Target: phage tail protein from Gammaproteobacteria (possibly a single domain of it).

Target sequence: MEQKENVIALASPVKRGETEIGRIELSKPNAGALRGVRLADLAGSDVDALLMVLPRISQPTLTKAECLNLAPEDLISIAGVIIGFLSPKSEE

Starting binder sequence: SFSLRERIEMYYNLFLKFYKYAGEAMRKNMKKARRKLKKEAKKEGDEEALKMVDELFDEVERAMNQ

Predicted starting complex, target first:
């Protein structure tokens, strides 16, 4: 399997009843995903900003409650991917 | 939009904020980020950004290694 930069193998899988989410894929956020979120806070890896955006861009979709229980290692991975999404295209 | 140097600072601050929780996942993310940022700095011809990446990431690694 090819490794994608936007895919995270969770160090502490999310438990959802009898199932378990061990891997999530993050999409580049659009304006809707950023609604109510300050880009500066997201760029600074503010935990509240991460928790607002993460449910909007994760596949499978995580609830806010599930995001609140993520291990710190997983938050670091998520934040790193999000910072990567914030790079601009080349500008003239 | 965020410049190359601004993104270098974002990764530095992220990793420095969480270095005490460091494990294999953090080391992997740092390696990926370091490689990507250096590639971008070379593409832009920004020698100061190249130095900045190495200096800041080495600082985090030292903190992780005590």
């Amino acid at each position: 399997m090819e490794q994608k930069e936007n895919v995270i193998a969770l160090a502490s899988p999310v438990k959802r009843g009898e199932t378990e989410i061990g891997r999530i894929e993050l999409s580049k956020p659009n304006a809707g995903a950023l609604r109510g979120v300050r880009l500066a806070d997201l760029a600074g890896s503010d935990v509240d900003a991460l928790l607002m955006v993460l449910p909007r861009i994760s596949q499978p979709t995580l609830t806010k409650a599930e995001c609140l229980n993520l291990a710190p290692e997983d938050l670091i991975s998520i934040a790193g991917v999000i910072i990567g999404f914030l790079s601009p295209k080349s500008e003239e | 939009s965020f410049s190359l140097r601004e993104r270098i600072e974002m990764y530095y601050n992220l990793f420095l904020k969480f270095y005490k929780y460091a494990g294999e996942a953090m080391r992997k993310n740092m390696k990926k980020a370091r490689r990507k940022l250096k590639k971008e700095a070379k593409k832009e011809g920004d020698e100061e950004a190249l130095k900045m990446v190495d200096e800041l990431f080495d600082e985090v690694e030292r903190a992780m290694n005590q």

All structures and binding effects described here were predicted by computation, not measured in a laboratory.

## Round 1

The change was M26→I + N29→L, and the binder's predicted hold on the target became tighter. Both positions lay in the binder's second helix. I26 kept the methionine's contact with target I76, while L29 traded a hydrogen bond to target S77 for packing against I76 and G80. Covering this nonpolar patch probably outweighed the lost bond. The variant became the parent sequence.

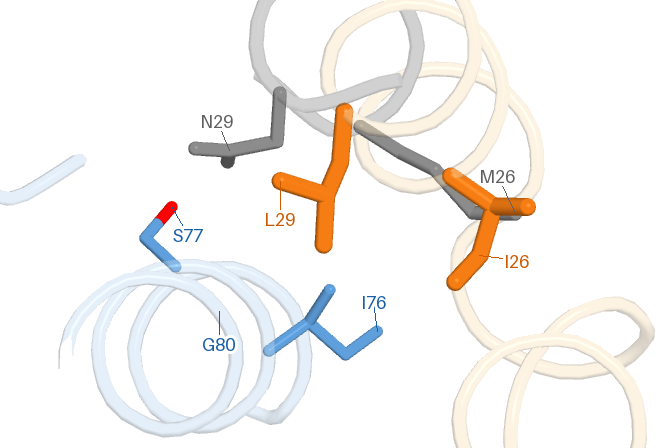
M26→I + N29→L beside target I76, S77 and G80, with old side chains gray, new ones orange and target residues blue. The close-ups each come from a single predicted structure, whose polar contacts are dashed; some don't hold up in repeat predictions, and the text doesn't count them.

## Round 2

In mutant F2→Y + M10→D, predicted binding was greatly diminished. Binder F2, in the N-terminal loop, had touched target L86, and M10, in the first helix, had rested against target A43, I83 and L86. The variant could not be placed reliably, perhaps because aspartate brought a charge into that hydrophobic site. The parent sequence was kept.

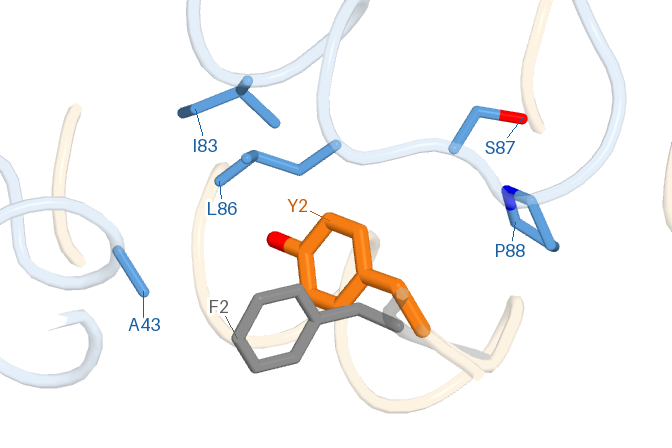
F2→Y, overlaid on the parent's pose, near target A43, I83, L86, S87 and P88.

## Round 3

Modelling indicated that Y11→L + K32→H would severely compromise binding. Binder Y11 had lain against target G80 and I83, whereas K32 had no stable partner. No dependable binding mode emerged, and the pair was dropped. Losing the tyrosine was the likelier cause, since a flat ring can cover the backbone exposed at a glycine.

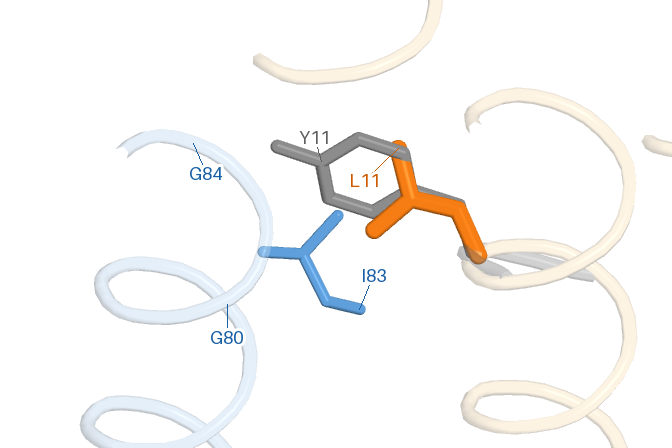
Y11→L, superimposed on the parent's pose, with target G80, I83 and G84.

## Round 4

Once R7→A + L14→K was made, the predicted interaction was badly undermined. In the first helix, R7 had reached target I83 and S87, and L14 had covered target A79 and I83. The variant's position on the target was uncertain, and it was set aside. Burying a lysine was plausibly costly, although shortening residue 7 may have contributed.

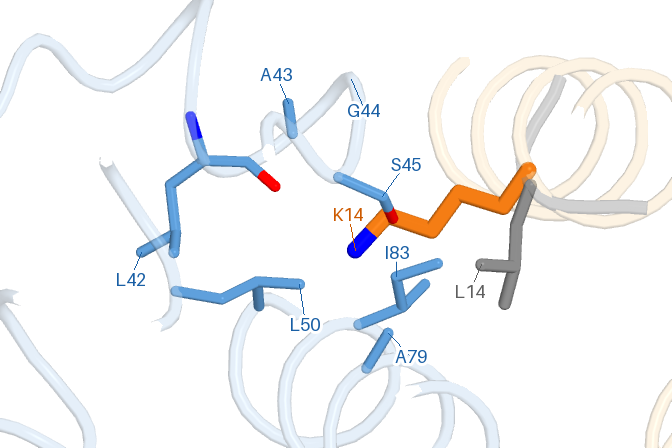
L14→K, laid onto the parent's pose, among target residues including S45, A79 and I83.

## Round 5

The substitutions were L14→F + A22→N, and the modelled hold was far looser. Binder L14 had contacted target A79 and I83, and binder A22 had sat against target E73. Both replacements were larger and might have crowded the interface, but there was no trustworthy complex to confirm this. Neither was retained.

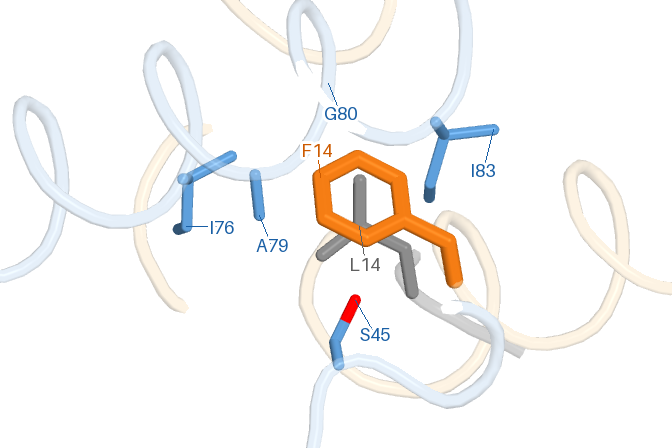
L14→F with target S45, I76, A79, G80 and I83.

## Round 6

Mutant M10→R + A25→N showed sharply reduced binding in the prediction. It replaced the methionine facing target A43, I83 and L86 and a second-helix alanine touching target E73, and gave no convincing bound arrangement. Together with round 2, this suggested that binder position 10 disfavored either charge, though neither was tested alone. The parent sequence stood.

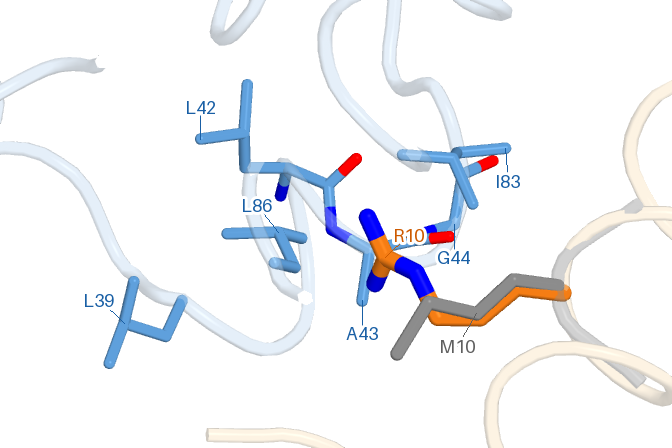
M10→R, overlaid on the parent's pose, near target L39, A43, I83 and L86.

## Round 7

According to the calculation, R7→I + M10→T would leave binding about the same. Binder I7 kept the contacts with target I83 and S87 and added L86. Binder T10 no longer reached L86, but still touched target A43 and I83 and formed hydrogen bonds to A43 and S45. Meanwhile, binder F2 lost its backbone hydrogen bond to target L86. Gains and losses apparently balanced, and the parent sequence was unchanged.

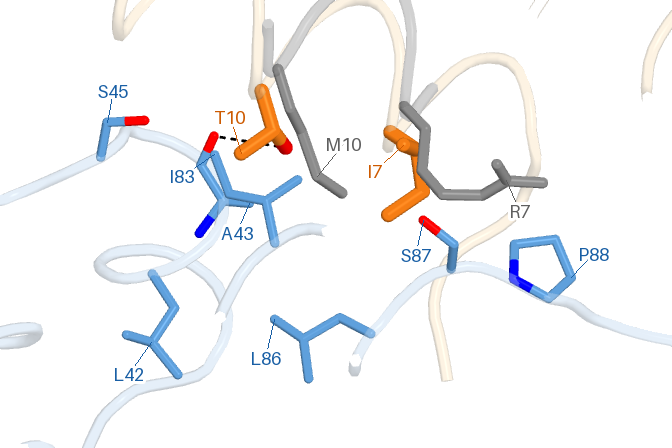
R7→I + M10→T with target A43, S45, I83, L86 and S87.

## Round 8

With F18→Y + A33→Y in place, the predicted interaction was greatly strengthened. In the first helix, Y18 preserved the ring's contact with target I76, added V47 and hydrogen-bonded to the backbone of target S45. In the second, A33 had made no lasting contact, but Y33 reached target G80 and bonded to the backbone of V81.

Binder K17 gave up its own bond to target S45, while binder Y11 regained one to target G84. Both new tyrosines seemed suited to a surface mixing nonpolar patches with accessible backbone, and their contributions could not be separated. This became the parent sequence.

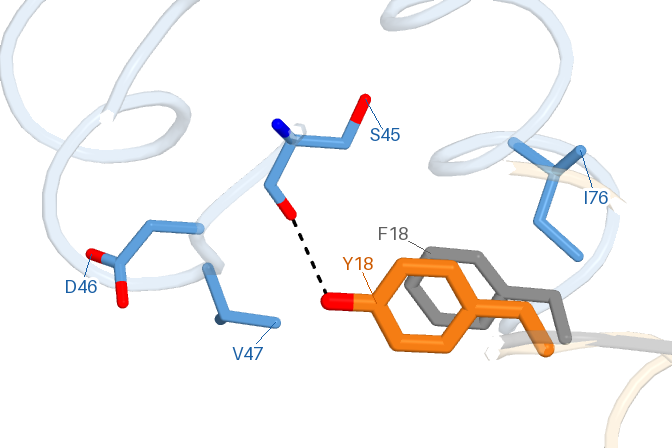
F18→Y beside target S45, D46, V47 and I76.

## Round 9

The change was R7→W + F15→L, both in the first helix, and the computed hold was tighter. W7 kept the arginine's contacts with target I83 and S87, added P88 and hydrogen-bonded to the I83 backbone. L15 lost the phenylalanine's contact with target I76, and binder Y33 lost its bond to target V81. The broad indole, a good partner for proline, may have more than compensated. Both substitutions were carried forward.

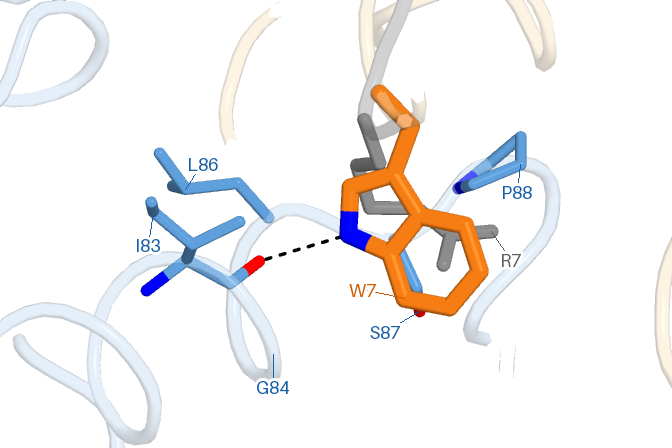
R7→W with target I83, G84, L86, S87 and P88.

## Round 10

For mutant S3→F + Y21→L, expected binding was much diminished. In the binder's loop, F3 settled against target P88, which serine had only grazed, but binder L4 lost P88 and binder F2 lost target L39 and L86. L21 merely brushed target P72, where the tyrosine had packed. The new contact apparently did not repay these losses, and the variant was discarded.

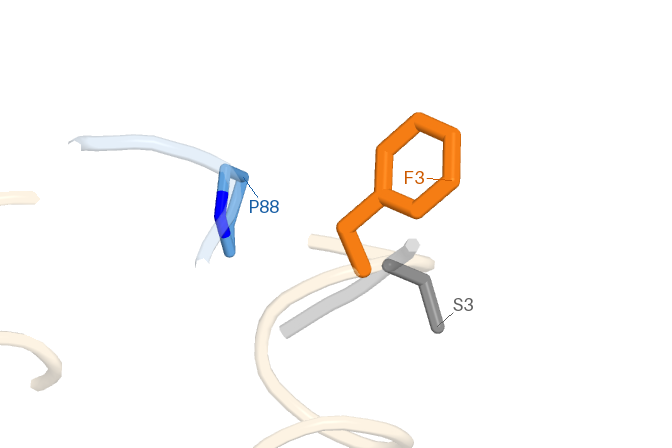
S3→F next to target P88.

## Round 11

Making Y18→F + L29→N was predicted to compromise binding heavily. Both substitutions restored starting residues. Without the hydroxyl, binder F18 lost the bond to target S45, and it also left V47, keeping only I76. Binder N29 scarcely reached target I76 and S77, which leucine had covered. This supported the value of Y18 and L29 as a pair, and both stayed.

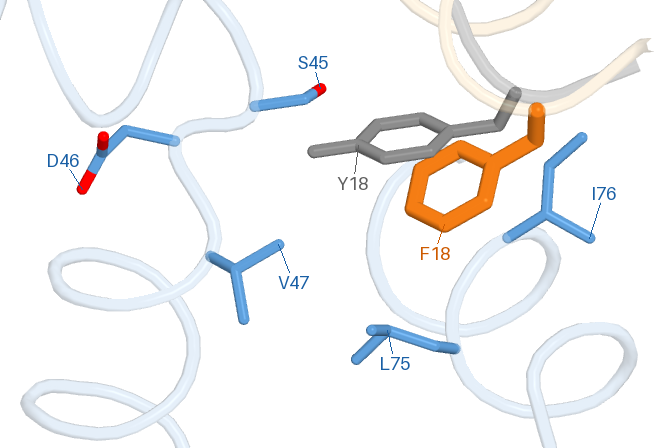
Y18→F with target S45, D46, V47, L75 and I76.

## Round 12

After L14→F + E44→P, the modelled interaction was substantially weakened. Binder F14 touched more than leucine had, adding target S45 and G80. Around it, however, binder M10 lost target I83, Y11 its bond to target G84, and Y18 its contact with target V47. The ring probably displaced its neighbors. Binder position 44 had no steady contact either way, but proline could have disrupted the second helix. The parent sequence was kept.

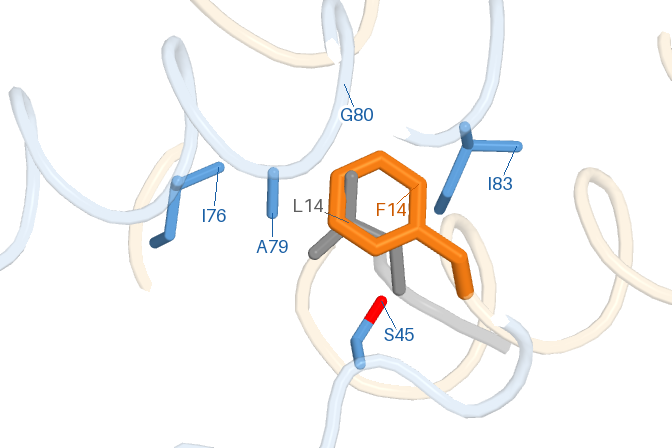
L14→F among target S45, I76, A79, G80 and I83.

## Round 13

The substitutions were L29→K + K36→E, both in the second helix, and the predicted hold was much looser. K29 still lay against target I76 and S77 and gained a hydrogen bond to S77, but put a charge beside a hydrophobic residue. K36 had formed a salt bridge with target E5, so E36 presumably turned attraction into repulsion. Neither was adopted.

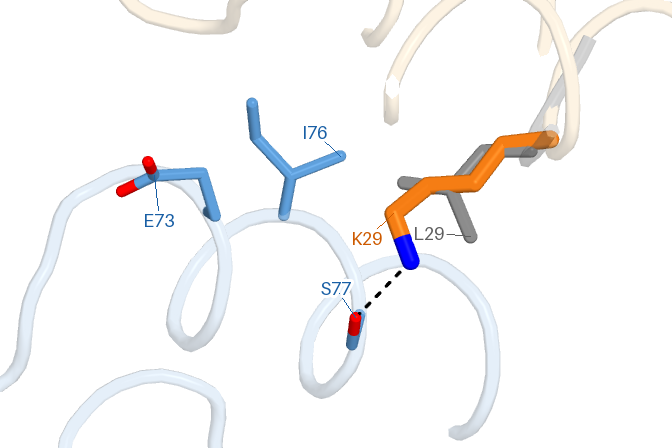
L29→K near target E73, I76 and S77.

## Round 14

In mutant M10→D + A22→R, computed binding fell steeply. No reliable complex was obtained, and the parent sequence remained. Aspartate again replaced the methionine facing target A43, I83 and L86, a likely penalty. Arginine might in principle have paired with target E73, which binder A22 had touched, but it may also have been too bulky there.

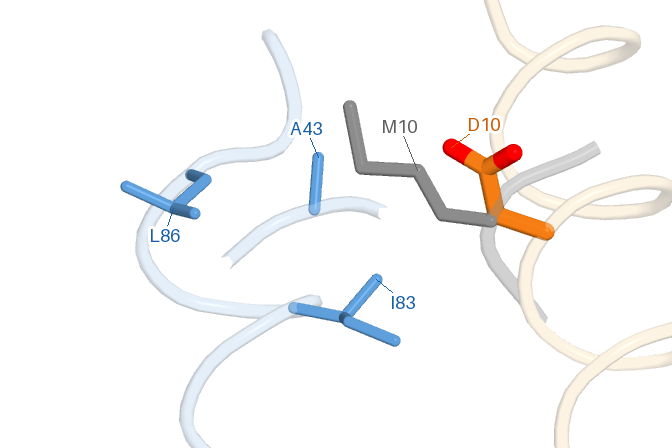
M10→D with target A43, I83 and L86.

## Round 15

The prediction was that Y21→F + I26→E would seriously impair binding. Binder Y21 had leaned on target P72 and binder I26 on target I76, but the variant's placement was unresolved. A carboxylate beside I76 seemed a greater disturbance than removing a hydroxyl, though the two effects were not separated. The pair was dropped.

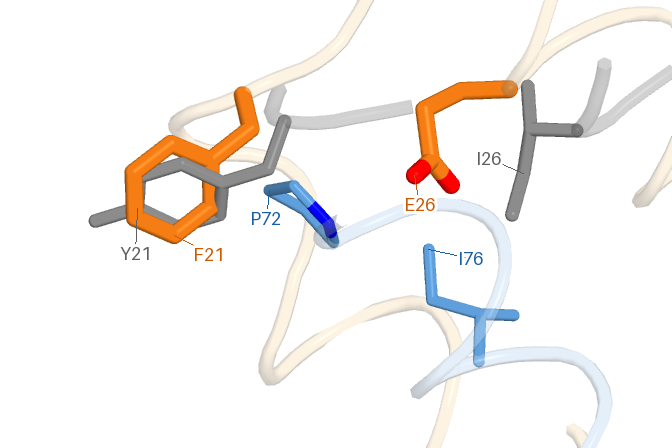
Y21→F + I26→E beside target P72 and I76.

## Round 16

Once L4→K + K17→L was introduced, the expected interaction was severely undermined. In the first helix, L4 had touched target P88, and K17 had hydrogen-bonded to the backbone of target G44. A leucine side chain cannot make that bond, and lysine may have suited the proline less well, but without a credible bound structure the cause stayed uncertain. The parent sequence was retained.

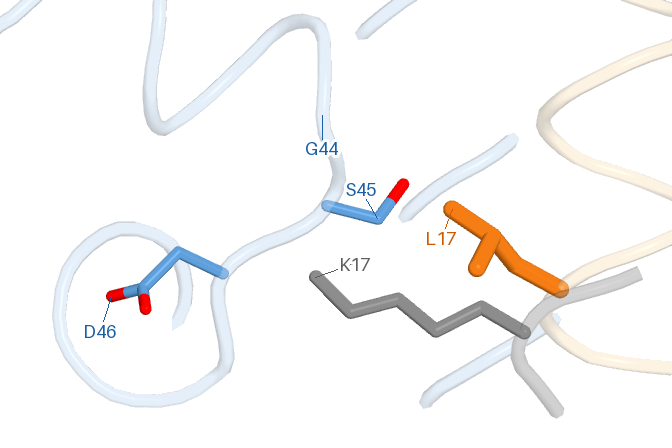
K17→L near target G44, S45 and D46.

## The best design and what the target favored

The best design came from round 9 and was predicted to bind far better than the start. It carried R7→W + F15→L + F18→Y + M26→I + N29→L + A33→Y.

Final binder sequence: SFSLREWIEMYYNLLLKYYKYAGEAIRKLMKKYRRKLKKEAKKEGDEEALKMVDELFDEVERAMNQ

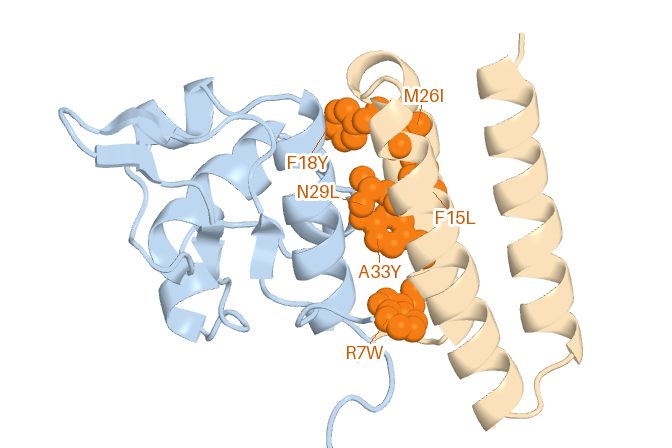
The whole final complex, with the target pale blue, the binder pale orange and side chains that differ from the start as orange spheres.

The predictions favored hydrophobic cover over target I76, A79, G80, I83 and L86, supplied by binder M10, L14, I26 and L29 and the rings of Y11 and Y33. They also favored aromatic residues that could both pack and hydrogen-bond to the target's backbone: binder W7, Y11 and Y18. Around this core, binder F2, L4 and Y21 covered target leucines and prolines, and the small A22 and A25 sat against target E73. Binder lysines 17 and 36 served target G44 and E5, respectively.

Because substitutions came in pairs, preferences at single positions remained inferences. The predictions argued against charge at binder positions 10, 14, 26 and 29, extra bulk at 14, 22 and 25, leucine in place of Y11 or Y21, and an acidic residue near target E5. Uncharged threonine was tolerated at binder position 10 alongside I7. Overall, they favored side chains that extended the interface while leaving its hydrophobic core intact.